User: How can a nanobody grip a site that mixes small residues and backbone groups with long, charged side chains? The target is a SPOR domain-containing protein from Bacteroidia.

Target sequence: MQHLKKERQEKAKPEQKEKTYDTGEYTQPANYGDVSMRSEEVEVVRGAIDHKAKYFIILGSFSVEDNANKLVRRLAKQGFAPNILRSPSGMYRVSGYYFNDERAARMEVDAIRKKYPEYDDLWLLIKK

Starting nanobody: EVQLVESGGGLVQAGGSLRLSCVASGIDVELNNMAWYRQPPGNERDWVATILLDIIDYADSVKGRFTVSRDNAKNTLYLQMNSLEPEDTATYYCWDGNNRIWGQGTLVTVSS

The predicted pose of the binder on its target:
Amino acid sequence: MQHLKKERQEKAKPEQKEKTYDTGEYTQPANYGDVSMRSEEVEVVRGAIDHKAKYFIILGSFSVEDNANKLVRRLAKQGFAPNILRSPSGMYRVSGYYFNDERAARMEVDAIRKKYPEYDDLWLLIKK
Amino acid sequence: EVQLVESGGGLVQAGGSLRLSCVASGIDVELNNMAWYRQPPGNERDWVATILLDIIDYADSVKGRFTVSRDNAKNTLYLQMNSLEPEDTATYYCWDGNNRIWGQGTLVTVSS
């Protein structure tokens, strides 16, 4: 693919439009941060995954696999555990961490937002 | 419990070669996002190489000289280091990104 990536989610326009900090899908207690959550039937195409893994912190989505691979390399240098999931629509979603517990996932979202302002459009994928 | 144990470090002359090993337990090196890092004396840890299924990447400073690989049957990650330079002197660490666990490290000293 010869299209140059400008930002980590530039090629994920449909999913990026759906990524919001709207908490309408769950009740947020006081002092908890907002995070968009979405359930998808995804296929793991890169990286290690426990079959029990349920919650994935998505840091970027791309239509071109090579752009997803570039983010994987950057995340690895930053100390994440990146995986690539393929959505039913064919997007390559790059996860930084996965969990089988929602509270653990939300705690990590808070930690990532505090340390990495550049990932402000992150969201939680719930793997069907 | 996840454990990573590095070995294979030592003293080597410039231009020489070493192969480092990282034996893992409590994880599956085939499935996990595995990496090598190194910490030169008095400096921060620097990324060296990543292996994630069929994606393999290297820091610019080691491309063409270092090769990461794994033996899934032995649950072991390797770093083959060729054409070593004094600047490669560091403690080398195996990293499991899924659990955020480091090994204890193995020291590589490259003499001129």

Advisor: It has to reconcile nonpolar packing with polar pairing. The target offers a helix carrying V72, R73, A76 and K77, loops at G47 to A48 and G79 to P82, and nearby R46, Y97 and E108. All structures and binding effects here are predicted rather than measured. Numbering is sequential along each chain, not by an antibody scheme, and mutations always refer to the binder.

User: Determine whether predicted binding rises after L52H+G97D.

Advisor: No, it falls. In the starting binder, L52 in CDR2 rests against target R46, and G97 in CDR3 grazes target A81 and Y97. This candidate has no reliable pose. Added polarity may be costly at either position, but the two cannot be separated.

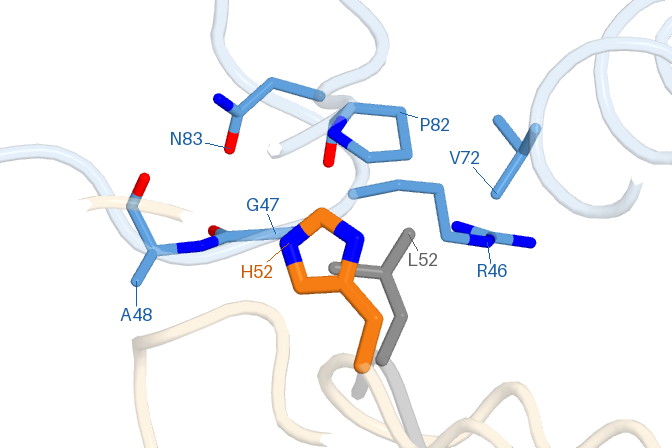
L52H is overlaid on the earlier pose near target R46 and P82, with the old side chain gray, the new one orange and target residues blue. Each close-up shows one of several predicted models, with close polar atoms joined by dashes; only those that persist from model to model count as bonds in the text.

User: Does L53Y outperform the starting design?

Advisor: Yes, it is predicted to, and becomes the current lead. In CDR2, tyrosine keeps leucine's packing against target R46 and G47 and adds a hydrogen bond to the P82 backbone, which a leucine side chain cannot make. The pose shifts: binder N33 gains hydrogen bonds to the backbone of target A76 and F80, and binder I55 meets target R73, while binder D57 loses its salt bridge there. The new bonds plausibly outweigh that loss.

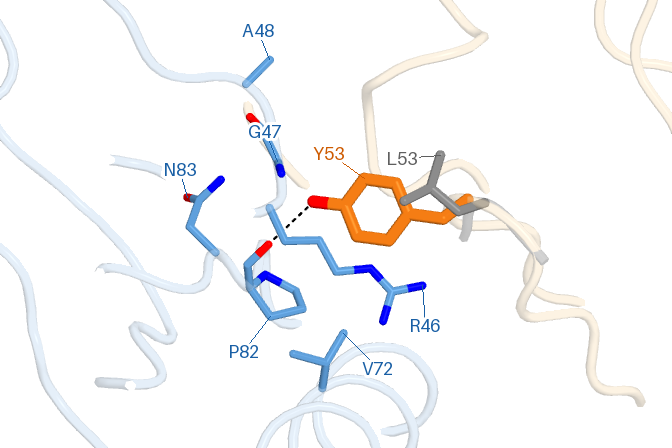
L53Y is shown in the new pose near target R46, G47 and P82.

User: Would N33I+G97E be expected to bind less well than the current lead?

Advisor: Yes, far weaker binding is predicted, and its placement is uncertain. Isoleucine in CDR1 lacks the amide that lets N33 bond to the target backbone, while glutamate brings bulk and charge beside target A81. Either could be responsible.

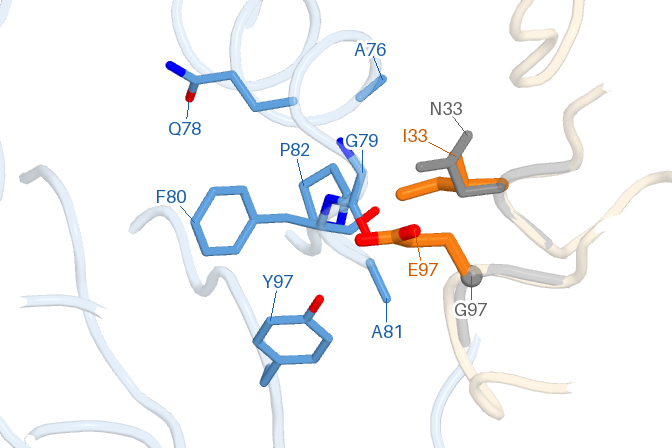
N33I+G97E is overlaid on the earlier pose near target A76, F80, A81 and Y97.

User: Where does Y53E+G97A land relative to the current lead?

Advisor: Above it in predicted binding, so both mutations carry forward. Binder E53 trades tyrosine's packing and hydrogen bond for a salt bridge with target R46. Binder A97 sets a methyl group against target A81, which glycine hardly reached. Both look complementary, though neither earns the credit alone.

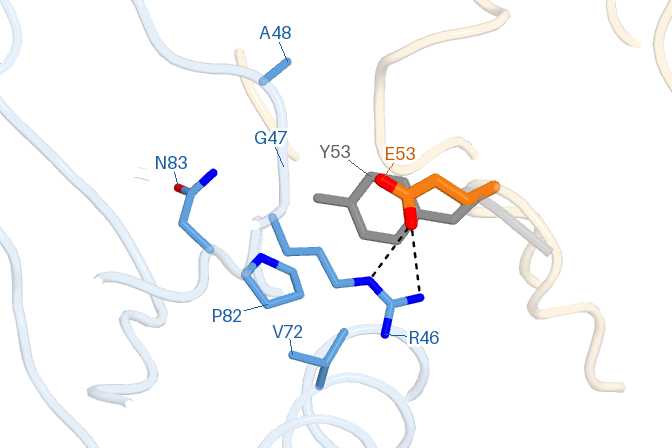
Y53E is shown near target R46, G47 and P82.

User: So if I introduce N33V+I55V+R100K, does binding go down?

Advisor: Yes, predicted binding drops. In a shifted pose, binder V33 touches target A81 and P82 but loses asparagine's hydrogen bonds. Binder position 55 switches from target R73 to R46, and K100 in CDR3 preserves the salt bridge to target E108. The lost hydrogen bonds are a reasonable suspect, though not an isolated cause.

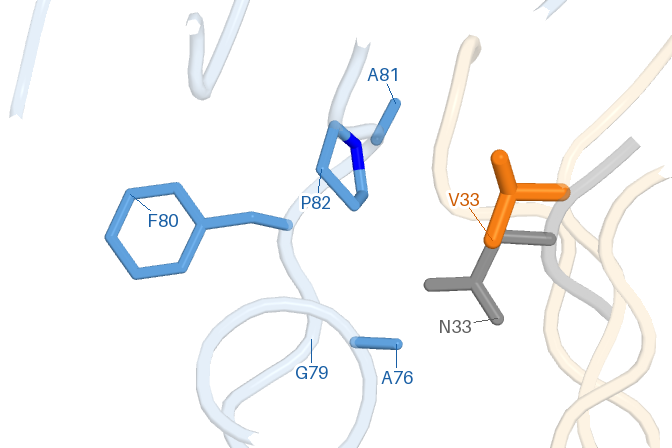
N33V is shown near target A76, F80, A81 and P82.

User: Determine whether binding rises after N33K+L52I+R100V.

Advisor: No, it is predicted to fall sharply, with no dependable pose. Valine cannot replace binder R100's salt bridge to target E108, and lysine puts a long, charged chain where N33 met the target backbone. The effect of L52I is hidden among these changes.

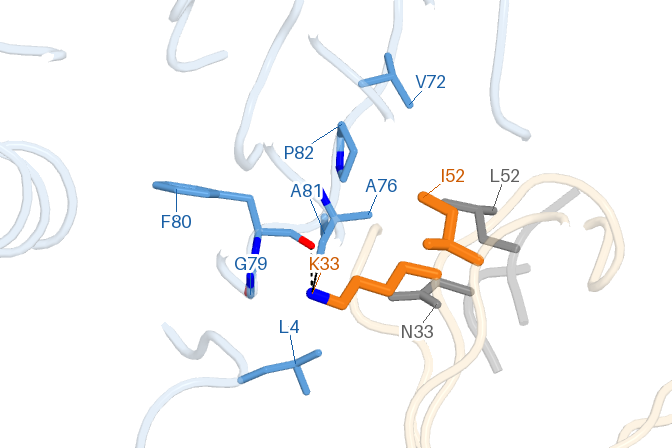
N33K+L52I is shown near target V72, A76, F80 and P82.

User: Does T50P+W95F outperform the current lead?

Advisor: No, it is predicted to underperform badly. Binder P50 in CDR2 still contacts target A76, and F95 in CDR3 lies against target G79, but binder N33 loses its hold on A76. Proline may distort the binder's strand, and phenylalanine lacks tryptophan's hydrogen-bond donor. Other contacts are gained, however, so the size of the drop is not well explained.

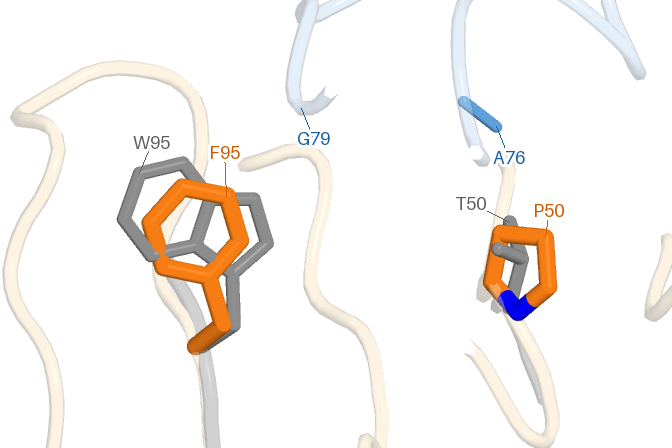
T50P+W95F is shown in the new pose beside target A76 and G79.

User: Would E30R+L52I+D57Y be expected to bind less well?

Advisor: No, far better binding is predicted, and this becomes the current lead. In CDR2, Y57 gives up aspartate's salt bridge with target K77, but lies against V72 and R73 and hydrogen-bonds to R46. A ring with a polar tip suits that mixed surface. Binder I52 keeps target P82 and exchanges A76 for R46, while R30 in CDR1 only brushes target A48.

The pose also moves: framework Y37 bonds to the backbone of target A76 and K77, while binder N33 loses its earlier hydrogen bonds. Y57 looks important, but the gain belongs to the set.

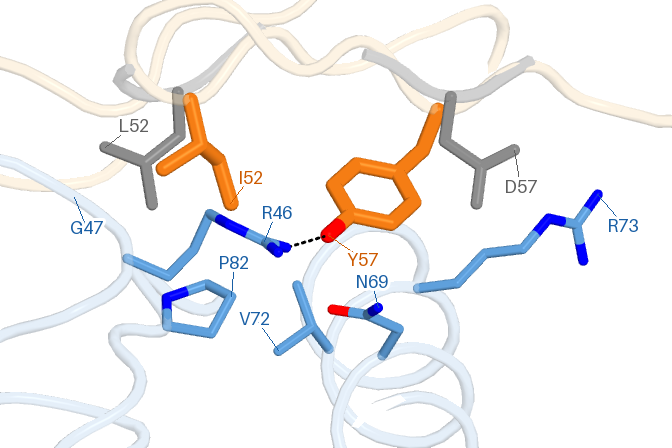
L52I+D57Y is shown in the new pose near target R46, V72, R73 and P82.

User: Where does R100L land relative to the current lead?

Advisor: Far below it in the predictions, without a trustworthy pose. Binder R100 lies along target Y97 and pairs with E108. Leucine is shorter and uncharged, which suggests that nonpolar contact alone is insufficient here.

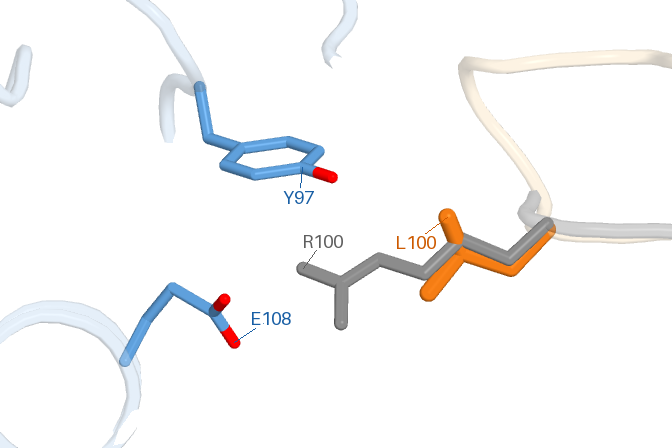
R100L is overlaid on the earlier pose beside target Y97 and E108.

User: So if I introduce N32H+Y58K, does binding go down?

Advisor: No, predicted binding goes up, and both mutations join the current lead. Their own contacts do not explain why. Position 32 in CDR1 has no stable target contact before or after, and position 58 in CDR2 bonds to target R73 through its own backbone either way. The benefit may be indirect, since binder N33 gains hydrogen bonds to the backbone of target A81 and P82.

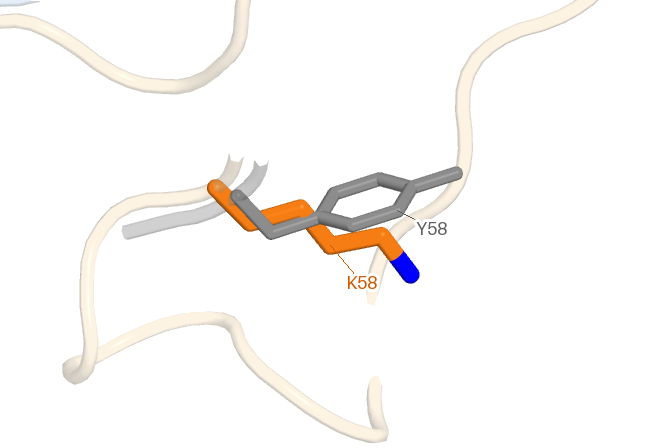
Y58K is shown with no target residue close enough to draw.

User: Determine whether binding rises after I52L+W95L.

Advisor: No, computed binding falls steeply. Binder W95 hydrogen-bonds to the backbone of target G79, whereas leucine has no side-chain donor and makes no lasting contact. Binder L52 keeps target R46 but exchanges P82 for G47. Both changes loosen contact with the same target loop, which may explain the loss.

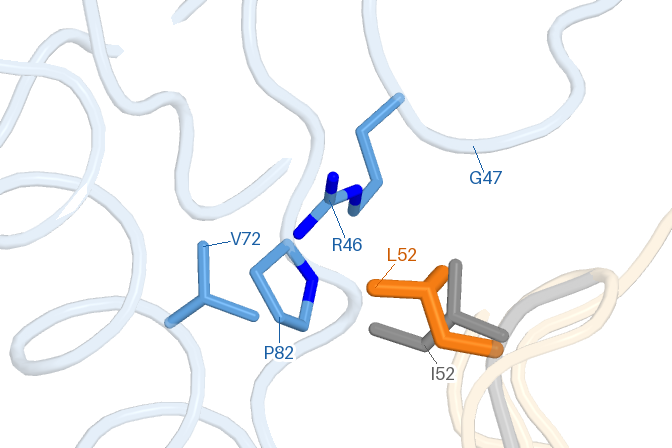
I52L is shown near target R46, G47 and P82.

User: Does I52N outperform the current lead?

Advisor: No, its predicted binding is much weaker. Asparagine touches target A76 in place of R46 and P82, and binder N33 and Y37 lose hydrogen bonds to the target backbone. Isoleucine's branched, nonpolar shape probably helps seat the binder so that those bonds can form.

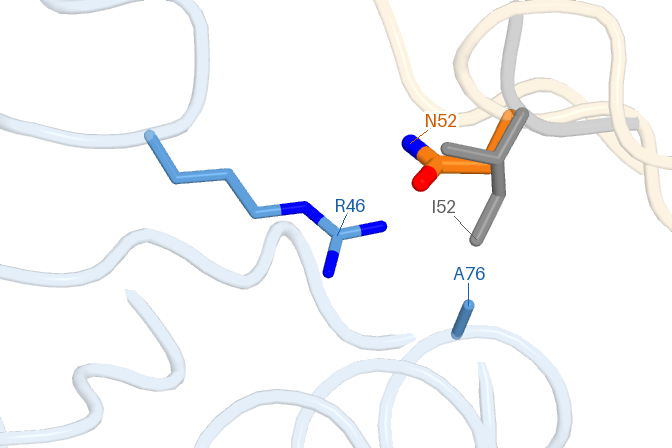
I52N is shown in the new pose beside target R46 and A76.

User: Would N33D+T50I be expected to bind less well?

Advisor: Yes, much weaker binding is predicted, and no clear pose emerges. Unlike asparagine, aspartate cannot donate side-chain hydrogen bonds to the target's backbone carbonyls. Isoleucine may also crowd target A76, where threonine fits. Their shares are unknown.

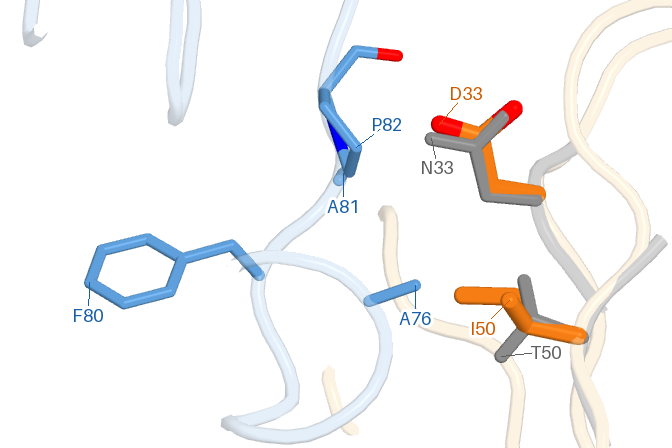
N33D+T50I is overlaid on the earlier pose near target A76, A81 and P82.

User: Where does I52L+E53L land?

Advisor: Far below the current lead in modelled binding, with an uncertain pose. It alters binder I52's fit against target R46 and P82 and removes E53, which now hydrogen-bonds to the backbone of target G47. Both leucines are starting residues, so what one pose accommodates may not suit another.

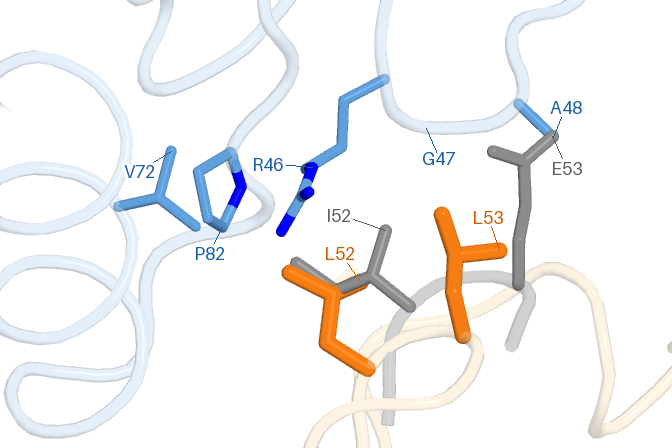
I52L+E53L is shown near target R46, G47 and P82.

User: So if I introduce N98V, does binding go down?

Advisor: Yes, it is predicted to drop heavily. Either residue only skims target A81 and Y98, so direct contact explains little. Elsewhere, binder Y37 and W95 lose bonds to the backbone of target K77 and G79, respectively, and framework W47 leaves target R73. Asparagine may support the shape of CDR3.

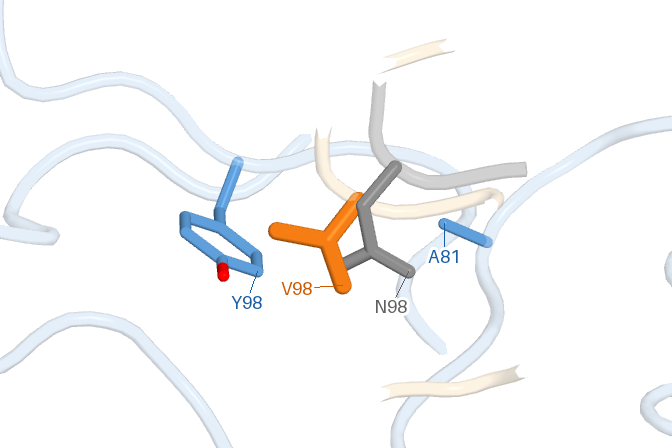
N98V is shown beside target A81 and Y98.

User: Determine whether binding rises after L31W+T50Y.

Advisor: No, a large fall is predicted. Binder Y50 reaches target V72, A76, A81 and P82 and bonds to the P82 backbone. However, binder N33 leaves target A81 and P82 for A48 and N83, and W31 in CDR1 loses most of leucine's contact with target A48. The larger rings may displace better interactions than they create.

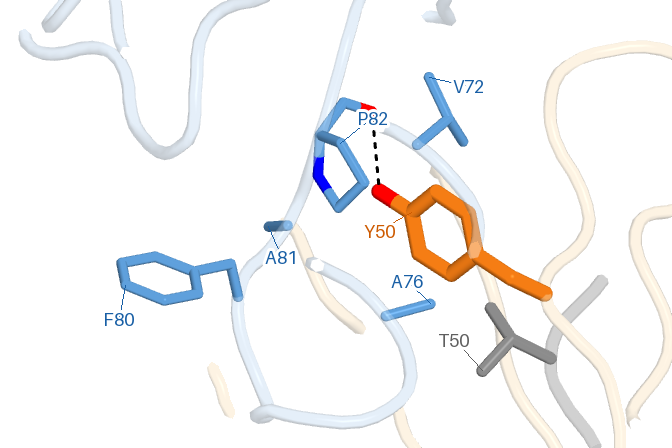
T50Y is shown near target V72, A76, A81 and P82.

User: Does N33D+A97M+R100T outperform the current lead?

Advisor: No, it is predicted to do far worse and cannot be placed reliably. The binder loses N33's donor group and R100's salt bridge to target E108, while methionine may be too large beside target A81. Any of these could contribute.

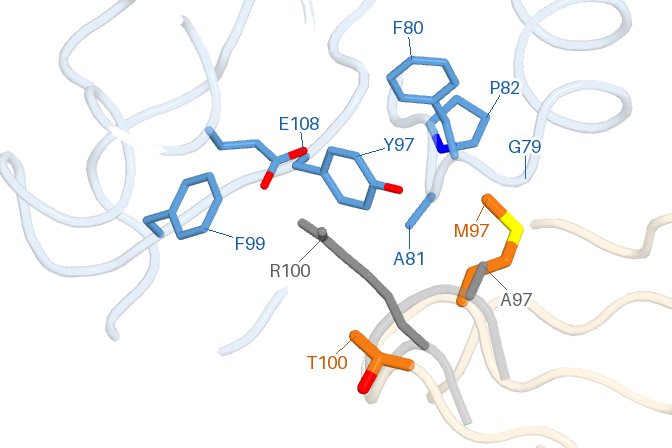
A97M+R100T is overlaid on the earlier pose near target A81, Y97 and E108.

User: Would Y57L be expected to bind less well?

Advisor: Yes, far weaker binding is predicted. Leucine still touches target R73 but loses V72 and the hydrogen bond to R46. Binder Y37 and W47 lose contacts too. This single mutation suggests that tyrosine's reach, ring and hydroxyl supply more than hydrophobicity alone.

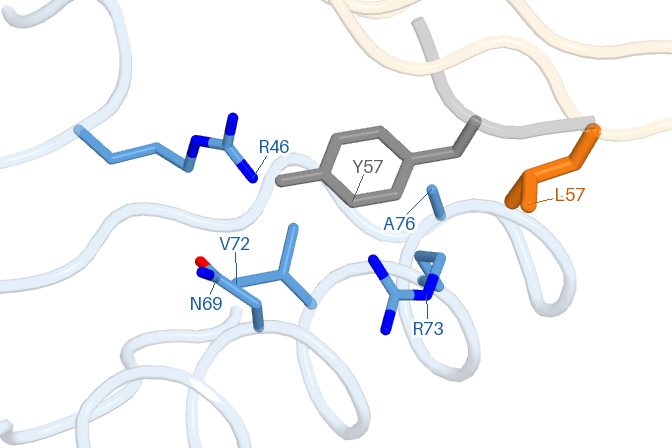
Y57L is shown near target R46, V72 and R73.

User: Which candidate is best overall?

Advisor: The one carrying E30R+N32H+L52I+L53E+D57Y+Y58K+G97A. It is predicted to bind far better than the start, with a confidently modelled interface.

Final sequence: EVQLVESGGGLVQAGGSLRLSCVASGIDVRLHNMAWYRQPPGNERDWVATIIEDIIYKADSVKGRFTVSRDNAKNTLYLQMNSLEPEDTATYYCWDANNRIWGQGTLVTVSS

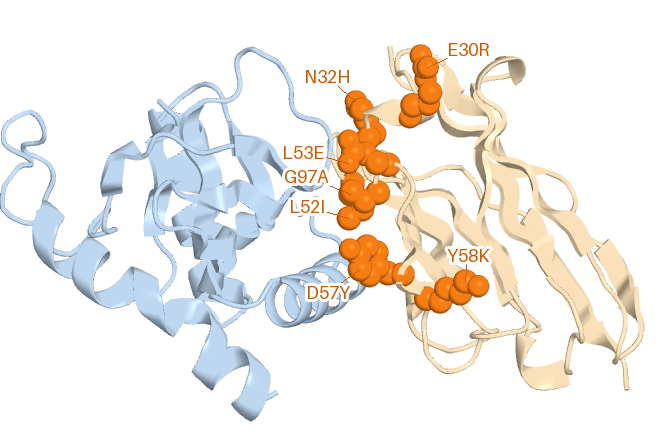
The final complex shows the target in pale blue and the binder in pale orange, with side chains that differ from the start as orange spheres.

User: What does this target want from a binder?

Advisor: The predictions favor hydrogen bonds to the target's backbone, supported by close-fitting side chains. Binder N33 bonds to target A81 and P82, binder Y37 to target A76, K77 and G79, and binder W95 to target G79. Framework W47 covers the target helix, and framework D60 pairs with target R73.

Single mutations give the clearest support to four binder residues: branched, nonpolar I52 against target R46 and P82; aromatic, hydrogen-bonding Y57 across target R46, V72 and R73; positive R100 facing target E108; and N98, probably for loop shape. Combined mutations more tentatively favor binder L31, an amide at 33, a hydrogen-bonding residue at 53, tryptophan at 95, and compact T50 and A97.

The predictions argue against swapping these polar groups for purely nonpolar ones, making binder position 52 polar, or adding bulk or charge at binder positions 33 and 97. Extra contacts appear unhelpful when they displace the hydrogen bonds to the target's backbone.